# Nanobody variants against a Hyalangium response regulator

Target, a response regulator from Hyalangium (possibly a single domain of it): MSGMSRTVLILEDDADIRAALSALLDDAGMTVAAAAHGLAGLELLERIDTPCLIFLDWLMPVMSGREFLECLRASPRTCTVPVVVMTAGESEPPPGIAAFLRKPFGISQVHELLARYCDRGHGESPWTDA

Starting nanobody, numbered sequentially along the chain: QVQLQESGGGLVQPGGSLRLSCAASGSVSFDYFAGWYRQVPGKERELVATISRSGSTNFADSARGRFTISRGNAKNTVYLQMNNLKPEDTAVYYCWSFSPGGGLRFTWGQGTQVTVSS

Folding the sequences together gives this model.
Amino acid sequence: MSGMSRTVLILEDDADIRAALSALLDDAGMTVAAAAHGLAGLELLERIDTPCLIFLDWLMPVMSGREFLECLRASPRTCTVPVVVMTAGESEPPPGIAAFLRKPFGISQVHELLARYCDRGHGESPWTDA
Amino acid sequence: QVQLQESGGGLVQPGGSLRLSCAASGSVSFDYFAGWYRQVPGKERELVATISRSGSTNFADSARGRFTISRGNAKNTVYLQMNNLKPEDTAVYYCWSFSPGGGLRFTWGQGTQVTVSS
């Protein structure tokens, strides 16, 4: 029973960035769910455990990052899930997010966010020997 | 139990038009996101059109410029106006509704067949 959620959701329309971030998160021991746009992300959220962290591309087709974030905040299940907004553009950070990452961003930034929001420290589970 | 029901499908010649309607019942509404998927048997479904809470619309490249999507004033109906139809538009069309309240919930319609044949 370590960690309440080890799932990270990635919404990123660039297939190469999506694959690279997925691999990084998988190597860090996370369960990764990934989608190319916001609507597909909402479909995944219906089927997965509530994520400990969401990486959200701000500009996406079909459903923008802003529209997706609004949906998350309107639902009690997801309104408090930490969101990292990723952008290549000049957008100002929206309110109520965990972090705002300009592309390209480094591996250490991702690891710091995982430690802060997805820490499955052994102290969280009464059944672990840590 | 049926909560979304499509109507307006049928057989049409290339270049023709159809208007699909989707009626919501019970606790289902089109307040947030709504839209249409289509599916040809044996292929992955394709997102055709979406309409956001604010009324912003988005379309698949294959539909852009030919299709429009709208909601009725009471937000219990969504429409897909399809113009200049092509054989490639032949599919079963499904409406859907998404609501974040109470949990993240998708509701799907029953489907209506659109056939465009020369």
């Amino acid at each position: 029973m370590s960690g309440m959620s080890r799932t990270v959701l990635i919404l990123e329309d660039d297939a190469d960035i999506r694959a690279a971030l997925s691999a990084l998160l998988d190597d860090a021991g996370m369960t990764v769910a990934a989608a190319a746009h916001g609507l597909a992300g909402l479909e995944l959220l219906e089927r997965i455990d509530t994520p400990c962290l969401i990486f959200l591309d701000w500009l996406m087709p079909v459903m923008s990052g802003r529209e997706f974030l609004e949906c998350l905040r309107a639902s009690p299940r997801t309104c408090t899930v930490p969101v990292v907004v990723m952008t290549a553009g000049e957008s100002e950070p929206p309110p109520g997010i965990a972090a705002f990452l300009r592309k390209p961003f480094g591996i250490s930034q991702v690891h710091e966010l995982l430690a802060r929001y997805c820490d499955r420290g052994h102290g969280e589970s009464p059944w672990t020997d840590a | 139990q049926v909560q979304l029901q499509e109507s307006g499908g049928g057989l049409v010649q290339p270049g023709g038009s159809l208007r699909l309607s989707c009626a919501a019942s019970g606790s289902v509404s089109f307040d947030y996101f709504a839209g249409w998927y289509r599916q040809v048997p044996g292929k992955e479904r394709e997102l055709v059109a979406t309409i956001s809470r604010s009324g912003s619309t988005n379309f698949a490249d294959s539909a852009r410029g030919r299709f429009t999507i709208s909601r009725g004033n009471a937000k219990n109906t969504v429409y897909l106006q399809m113009n200049n139809l092509k054989p490639e538009d032949t599919a079963v069309y499904y409406c859907w509704s998404f609501s974040p309240g109470g949990g993240l919930r998708f509701t799907w319609g029953q489907g209506t067949q659109v056939t465009v044949s020369s």

All structures and outcomes here were computed, and none has been confirmed by experiment.

## Mutant 1

Y32→M + L104→F underperformed the starting nanobody in silico. In the binder, CDR1's Y32 had rested against target A74, and CDR3's L104 against target L45, S75 and T78. The mutant could not be placed reliably, so its contacts were unknown. Either the missing tyrosine ring or the bulkier phenylalanine may have spoiled the fit.

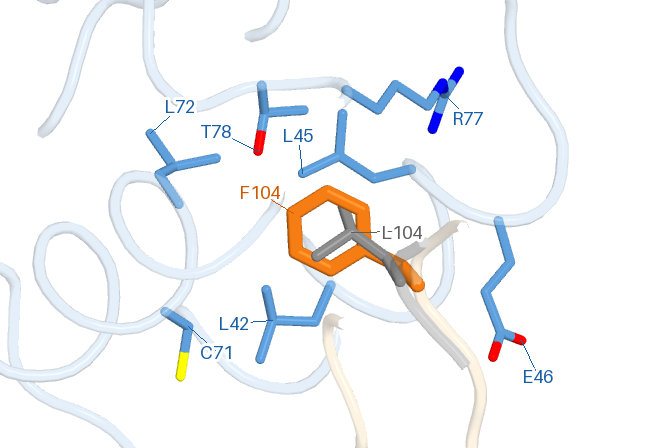
L104→F near target L42, L45 and T78, with the old side chain gray, the new one orange and target residues blue. Here and below, any dashes link polar atoms that lie close in one sampled model; the text goes by what most predictions agree on, which may be fewer bonds.

## Mutant 2

Predicted affinity decreased with Y32→V + P100→F. The binder's P100 had lain against target A74 and S75, hydrogen-bonding to S75 through its backbone. No dependable binding mode emerged. Exchanging rigid proline for a large aromatic could have reshaped CDR3, while valine may have been too short to reach A74.

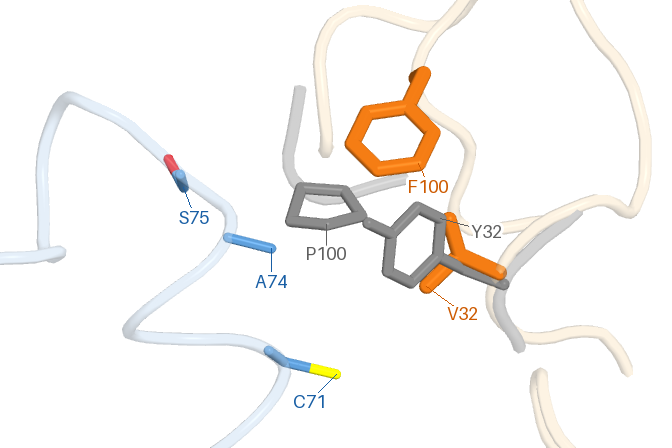
P100→F and Y32→V laid onto the earlier pose, beside target C71, A74 and S75.

## Mutant 3

S52→Q + P100→A gave a predicted loss. In CDR2, S52 had only grazed target E67. The mutant's position was uncertain, but alanine is small, so crowding at binder position 100 seemed unlikely. Losing proline's backbone restraint was a plausible cause, although the longer glutamine could also have interfered.

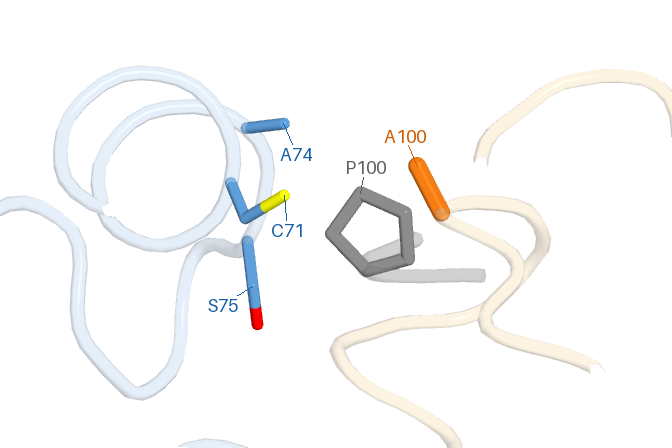
P100→A beside target C71, A74 and S75.

## Mutant 4

F33→H + F98→L was predicted to diminish binding and left no reliable pose. The binder's F33 had covered target M63, E67 and C71, while its F98 met target L42 and C71. Polar histidine and smaller leucine may have matched this largely nonpolar patch less well, though their effects could not be separated.

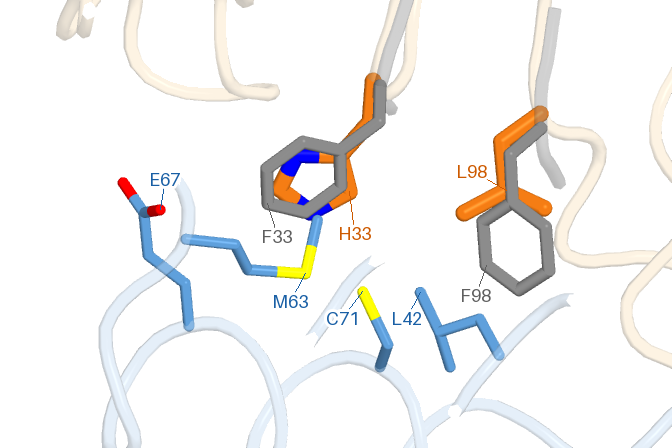
F33→H and F98→L with target L42, M63, E67 and C71.

## Mutant 5

With T50→D + L104→I, predicted affinity was lower, and the starting nanobody remained the current lead. CDR2's T50 had made slight contact with target V62. The complex was too uncertain to yield new contacts. Isoleucine preserved the hydrophobic character of binder position 104, whereas aspartate brought a negative charge toward a surface bearing target E67, making it the likelier suspect.

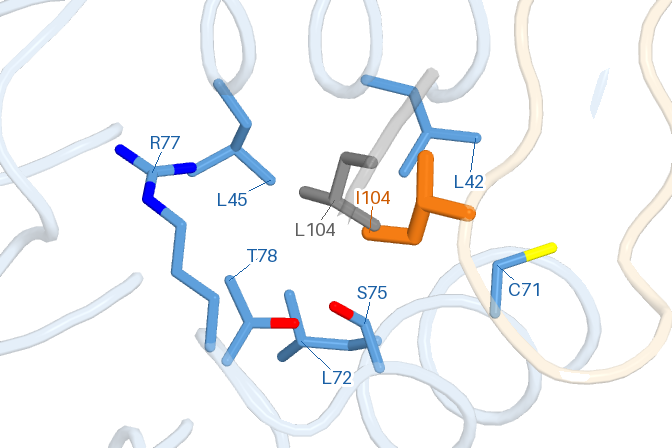
L104→I among target L42, L45, S75 and T78.

## Mutant 6

N58→L + L104→R underperformed in silico, without a trustworthy pose. CDR2's N58 had touched target V62 and hydrogen-bonded to its backbone, a bond leucine's side chain cannot form. Arginine, meanwhile, put a charge where the binder had met the nonpolar target L45. Either could have been costly.

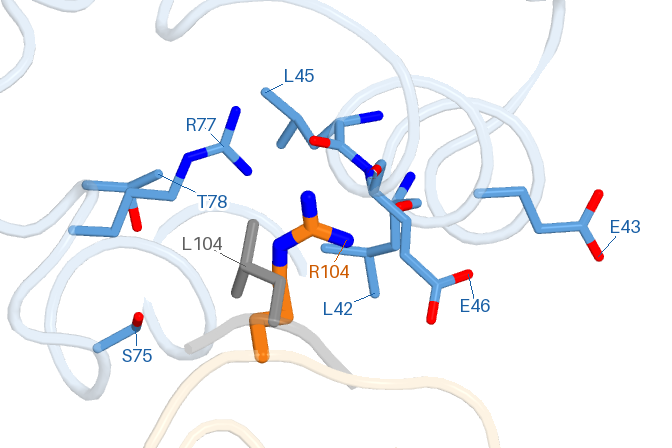
L104→R laid onto the earlier pose, near target L42, L45, E46 and S75.

## Mutant 7

N58→Y + G101→Y was predicted to boost binding, and the mutant became the current lead. The binder's Y58 kept the contact with target V62 but gave up the backbone hydrogen bond, suggesting that bond was dispensable. In CDR3, Y101 reached target A74, where glycine had made no lasting contact, and the binder's Y32 gained contact with target C71. Broader nonpolar coverage probably helped, though neither tyrosine was tested alone.

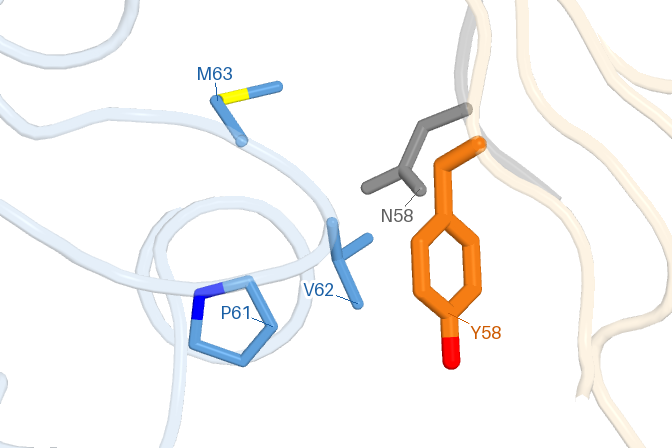
N58→Y beside target P61, V62 and M63.

## Mutant 8

F30→I + S56→N left predicted affinity about the same and was not kept. CDR1 position 30 stayed clear of the target with either side chain, and CDR2 position 56 only brushed target E67 before and after. Both appeared peripheral to the interface.

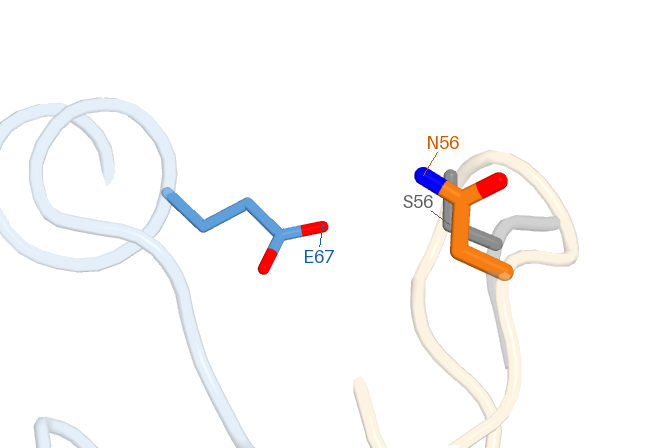
S56→N near target E67.

## Mutant 9

T50→K + R105→S outperformed the current lead in silico and replaced it. Threonine had only skimmed target L39 and V62. The binder's K50 lay along target V62 and M63, hydrogen-bonded to the V62 backbone and formed a salt bridge with target E67. Its F33 also gained contact with target L42.

Lysine's nonpolar stem and charged tip suited this mixed surface and probably drove the gain. CDR3 position 105 remained marginal to target E46, though a contribution from serine was not excluded.

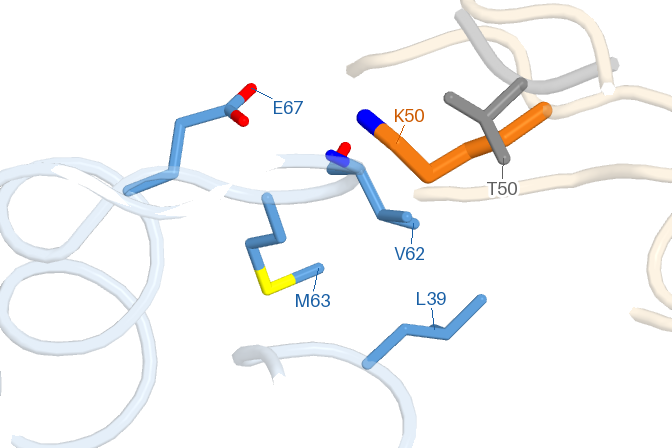
T50→K with target L39, V62, M63 and E67.

## Mutant 10

Predicted affinity was essentially unchanged by S52→G + G103→D, so the current lead stood. Glycine removed a hydrogen bond from binder S52 to target E67, and K50 lost its packing against target V62. In CDR3, D103 stayed at the fringe of target S75 and R77, while neighboring G102 gained a backbone hydrogen bond to S75. These changes may have offset one another.

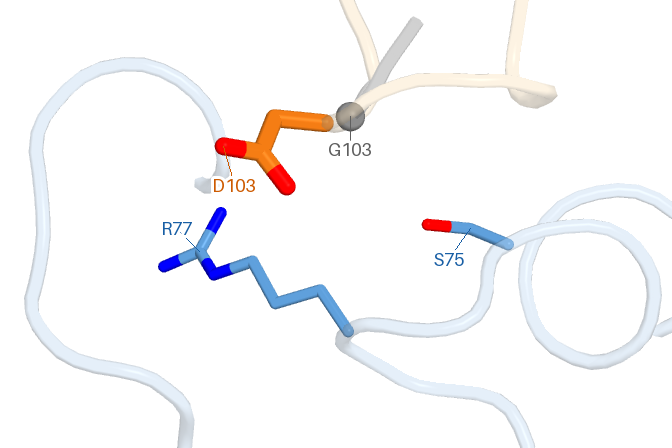
G103→D near target S75 and R77.

## Mutant 11

F33→Y + Y101→P produced a large predicted loss, with no credible placement on the target. The binder's F33 had sat against target L42, M63 and C71, where an added hydroxyl may have been hard to accommodate. Y101 had been only lightly engaged with target A74, but a second proline directly after P100 could have distorted CDR3.

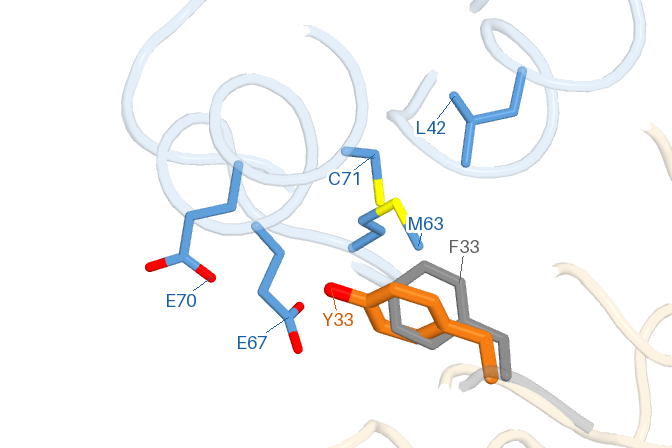
F33→Y among target L42, M63, E67 and C71.

## Mutant 12

Predicted affinity increased with S29→T + F33→L, and both swaps were carried forward. CDR1 position 29 had no steady contact in either form. The binder's L33 only grazed target L42, M63, E67 and C71, loosening the contacts phenylalanine had made, and its P100 lost packing against target C71. The contacts did not explain this gain.

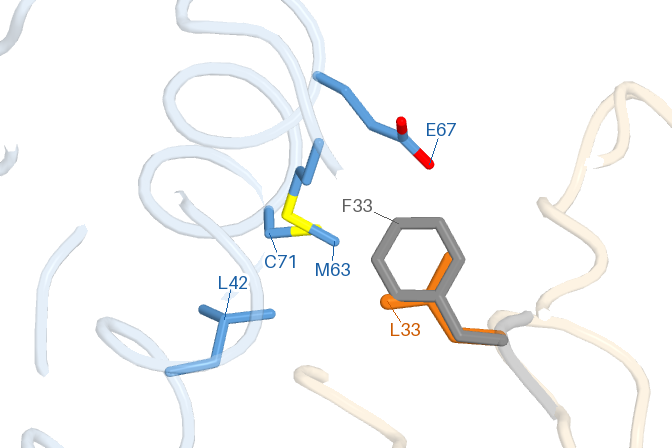
F33→L with target L42, M63, E67 and C71.

## Mutant 13

S54→D + F98→M underperformed the current lead by a wide margin in silico, and the binding mode became uncertain. CDR2's S54 had been away from the target, whereas the binder's F98 had lain against target L42 and C71. Flexible methionine may have filled that space poorly with the surrounding side chains as they then stood.

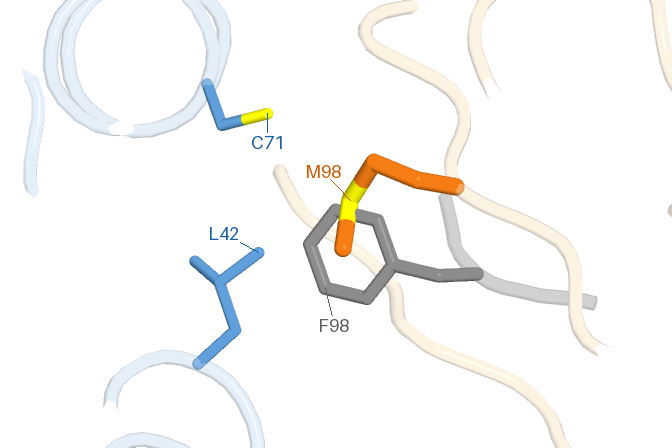
F98→M beside target L42 and C71.

## Mutant 14

S52→A + Y101→G was predicted to diminish binding sharply. Binder position 52 stayed marginal to target E67. Y101 had brushed target A74 and P76, while glycine brushed only A74. Elsewhere, binder Y32 lost its contact with target C71, and framework R45 lost its salt bridge to target E43.

Since removing the serine side chain had been tolerated in mutant 10, Y101→G was the likelier cause. The tyrosine may have supported the binding loops more than its light contacts implied.

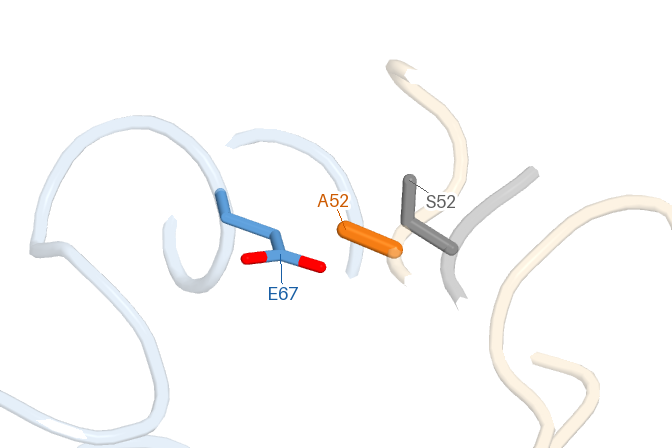
S52→A near target E67.

## Mutant 15

S54→D + W96→M + F98→M + L104→I gave a predicted gain and became the current lead. On the binder, D54 stayed off the target, M96 kept tryptophan's contact with target L39, and M98 held target L42 but not C71. I104 retained target L45 and S75, traded T78 for L42, and added a backbone hydrogen bond to S75. Y101 also settled against target A74.

This mutant contained both swaps from mutant 13, so adding W96→M and L104→I together reversed that predicted loss. The hydrophobic residues of CDR3 appeared to repack as a group, making the value of each dependent on its neighbors.

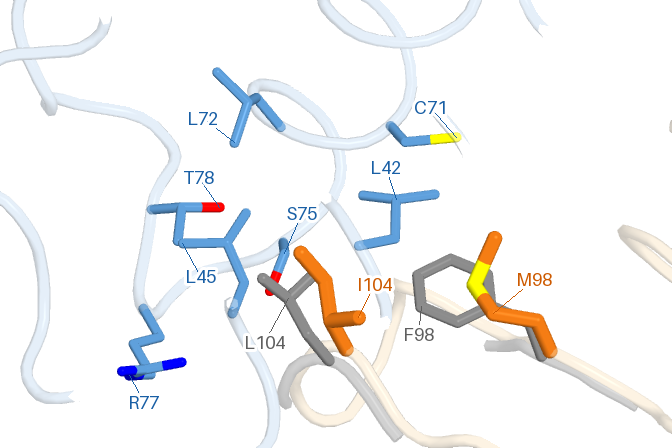
L104→I and F98→M among target L42, L45, C71 and S75.

## Mutant 16

Predicted affinity was much lower with K50→T + P100→Q, and no convincing pose remained. Threonine could not reproduce binder K50's salt bridge to target E67 and was shorter than the stem that had spanned target V62 and M63. Glutamine replaced a proline fitted against target C71, A74 and S75. Both swaps disturbed well-connected positions, so either or both may have been responsible.

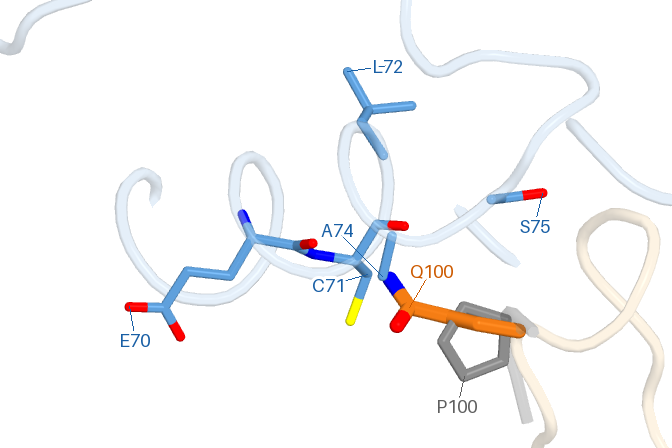
P100→Q laid onto the earlier pose, near target C71, A74 and S75.

## Mutant 17

Y32→F + I104→M caused a steep decrease in predicted affinity. The binder's F32 kept the contact with target C71. M104 retained target L42 but lost L45, S75 and the backbone hydrogen bond, and binder M98 came away from L42. This pointed toward position 104, where unbranched methionine may have held the loop less firmly, although the missing tyrosine hydroxyl could also have mattered.

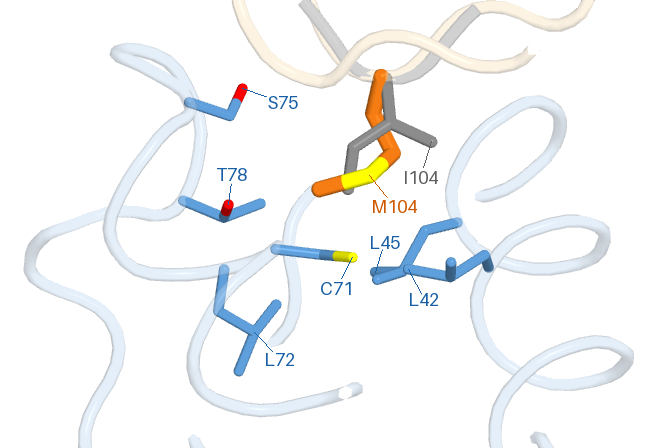
I104→M among target L42, L45, S75 and T78.

## Mutant 18

F30→I + L33→F + K50→T + I104→L brought a large predicted loss. On the binder, I30 remained away from the target, and F33 added target M63 to the L39 contact that leucine had by then acquired. L104 kept target L42, L45 and the S75 hydrogen bond, with its packing shifted from S75 to E46.

T50 only skimmed target L39 and V62, forfeiting lysine's hydrogen bond and salt bridge. Framework L47 lost target L39, and binder D54 now lay near the like-charged target E67. Removing lysine was the most plausible cause, as it left those acidic groups without its compensating charge, but the swap was not isolated.

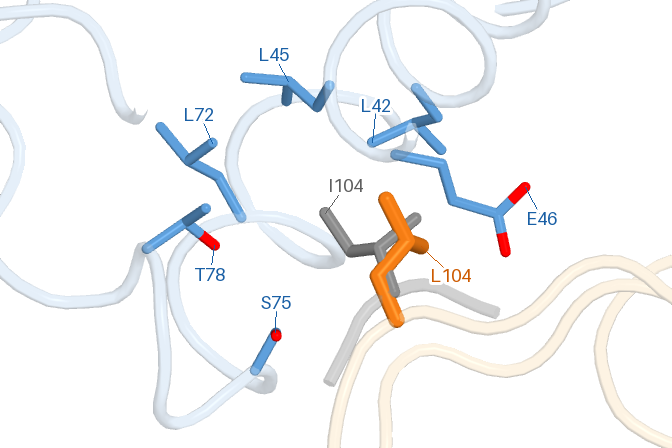
I104→L with target L42, L45, E46 and S75.

## The resulting design and what the target favored

Mutant 15 was the best design overall, with a confidently modelled interface and much higher predicted affinity than the start. It carried S29→T + F33→L + T50→K + S54→D + N58→Y + W96→M + F98→M + G101→Y + L104→I + R105→S.

Final nanobody: QVQLQESGGGLVQPGGSLRLSCAASGSVTFDYLAGWYRQVPGKERELVAKISRDGSTYFADSARGRFTISRGNAKNTVYLQMNNLKPEDTAVYYCMSMSPYGGISFTWGQGTQVTVSS

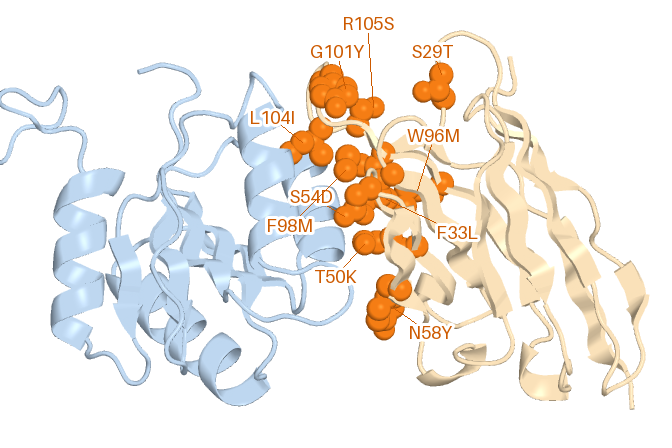
The final complex, with the target pale blue, the binder pale orange and side chains that differ from the start as orange spheres.

The predictions favored hydrophobic coverage of the target helix bearing L39, L42 and L45, supplied by binder L33, L47, M96, M98, I104 and F106. Smaller side chains at 96 and 98 worked in combination with branched I104. That helix's acidic residues took hydrogen bonds, E43 from binder Y37 and E46 from the F106 backbone.

At the target's V62–M63 loop and nearby E67, the predictions favored a long, positive side chain at binder position 50, flanked by aromatic Y58 and hydrogen-bonding S52, although the serine appeared dispensable. Around target C71, A74 and S75, they favored tyrosines at 32 and 101, a rigid proline at 100, and backbone hydrogen bonds from P100 and I104 to S75.

The changes to avoid, all inferred from combined swaps, were removing K50 or putting an acid there, replacing P100 or Y101, introducing a polar ring at 33, and placing phenylalanine, arginine or methionine at 104.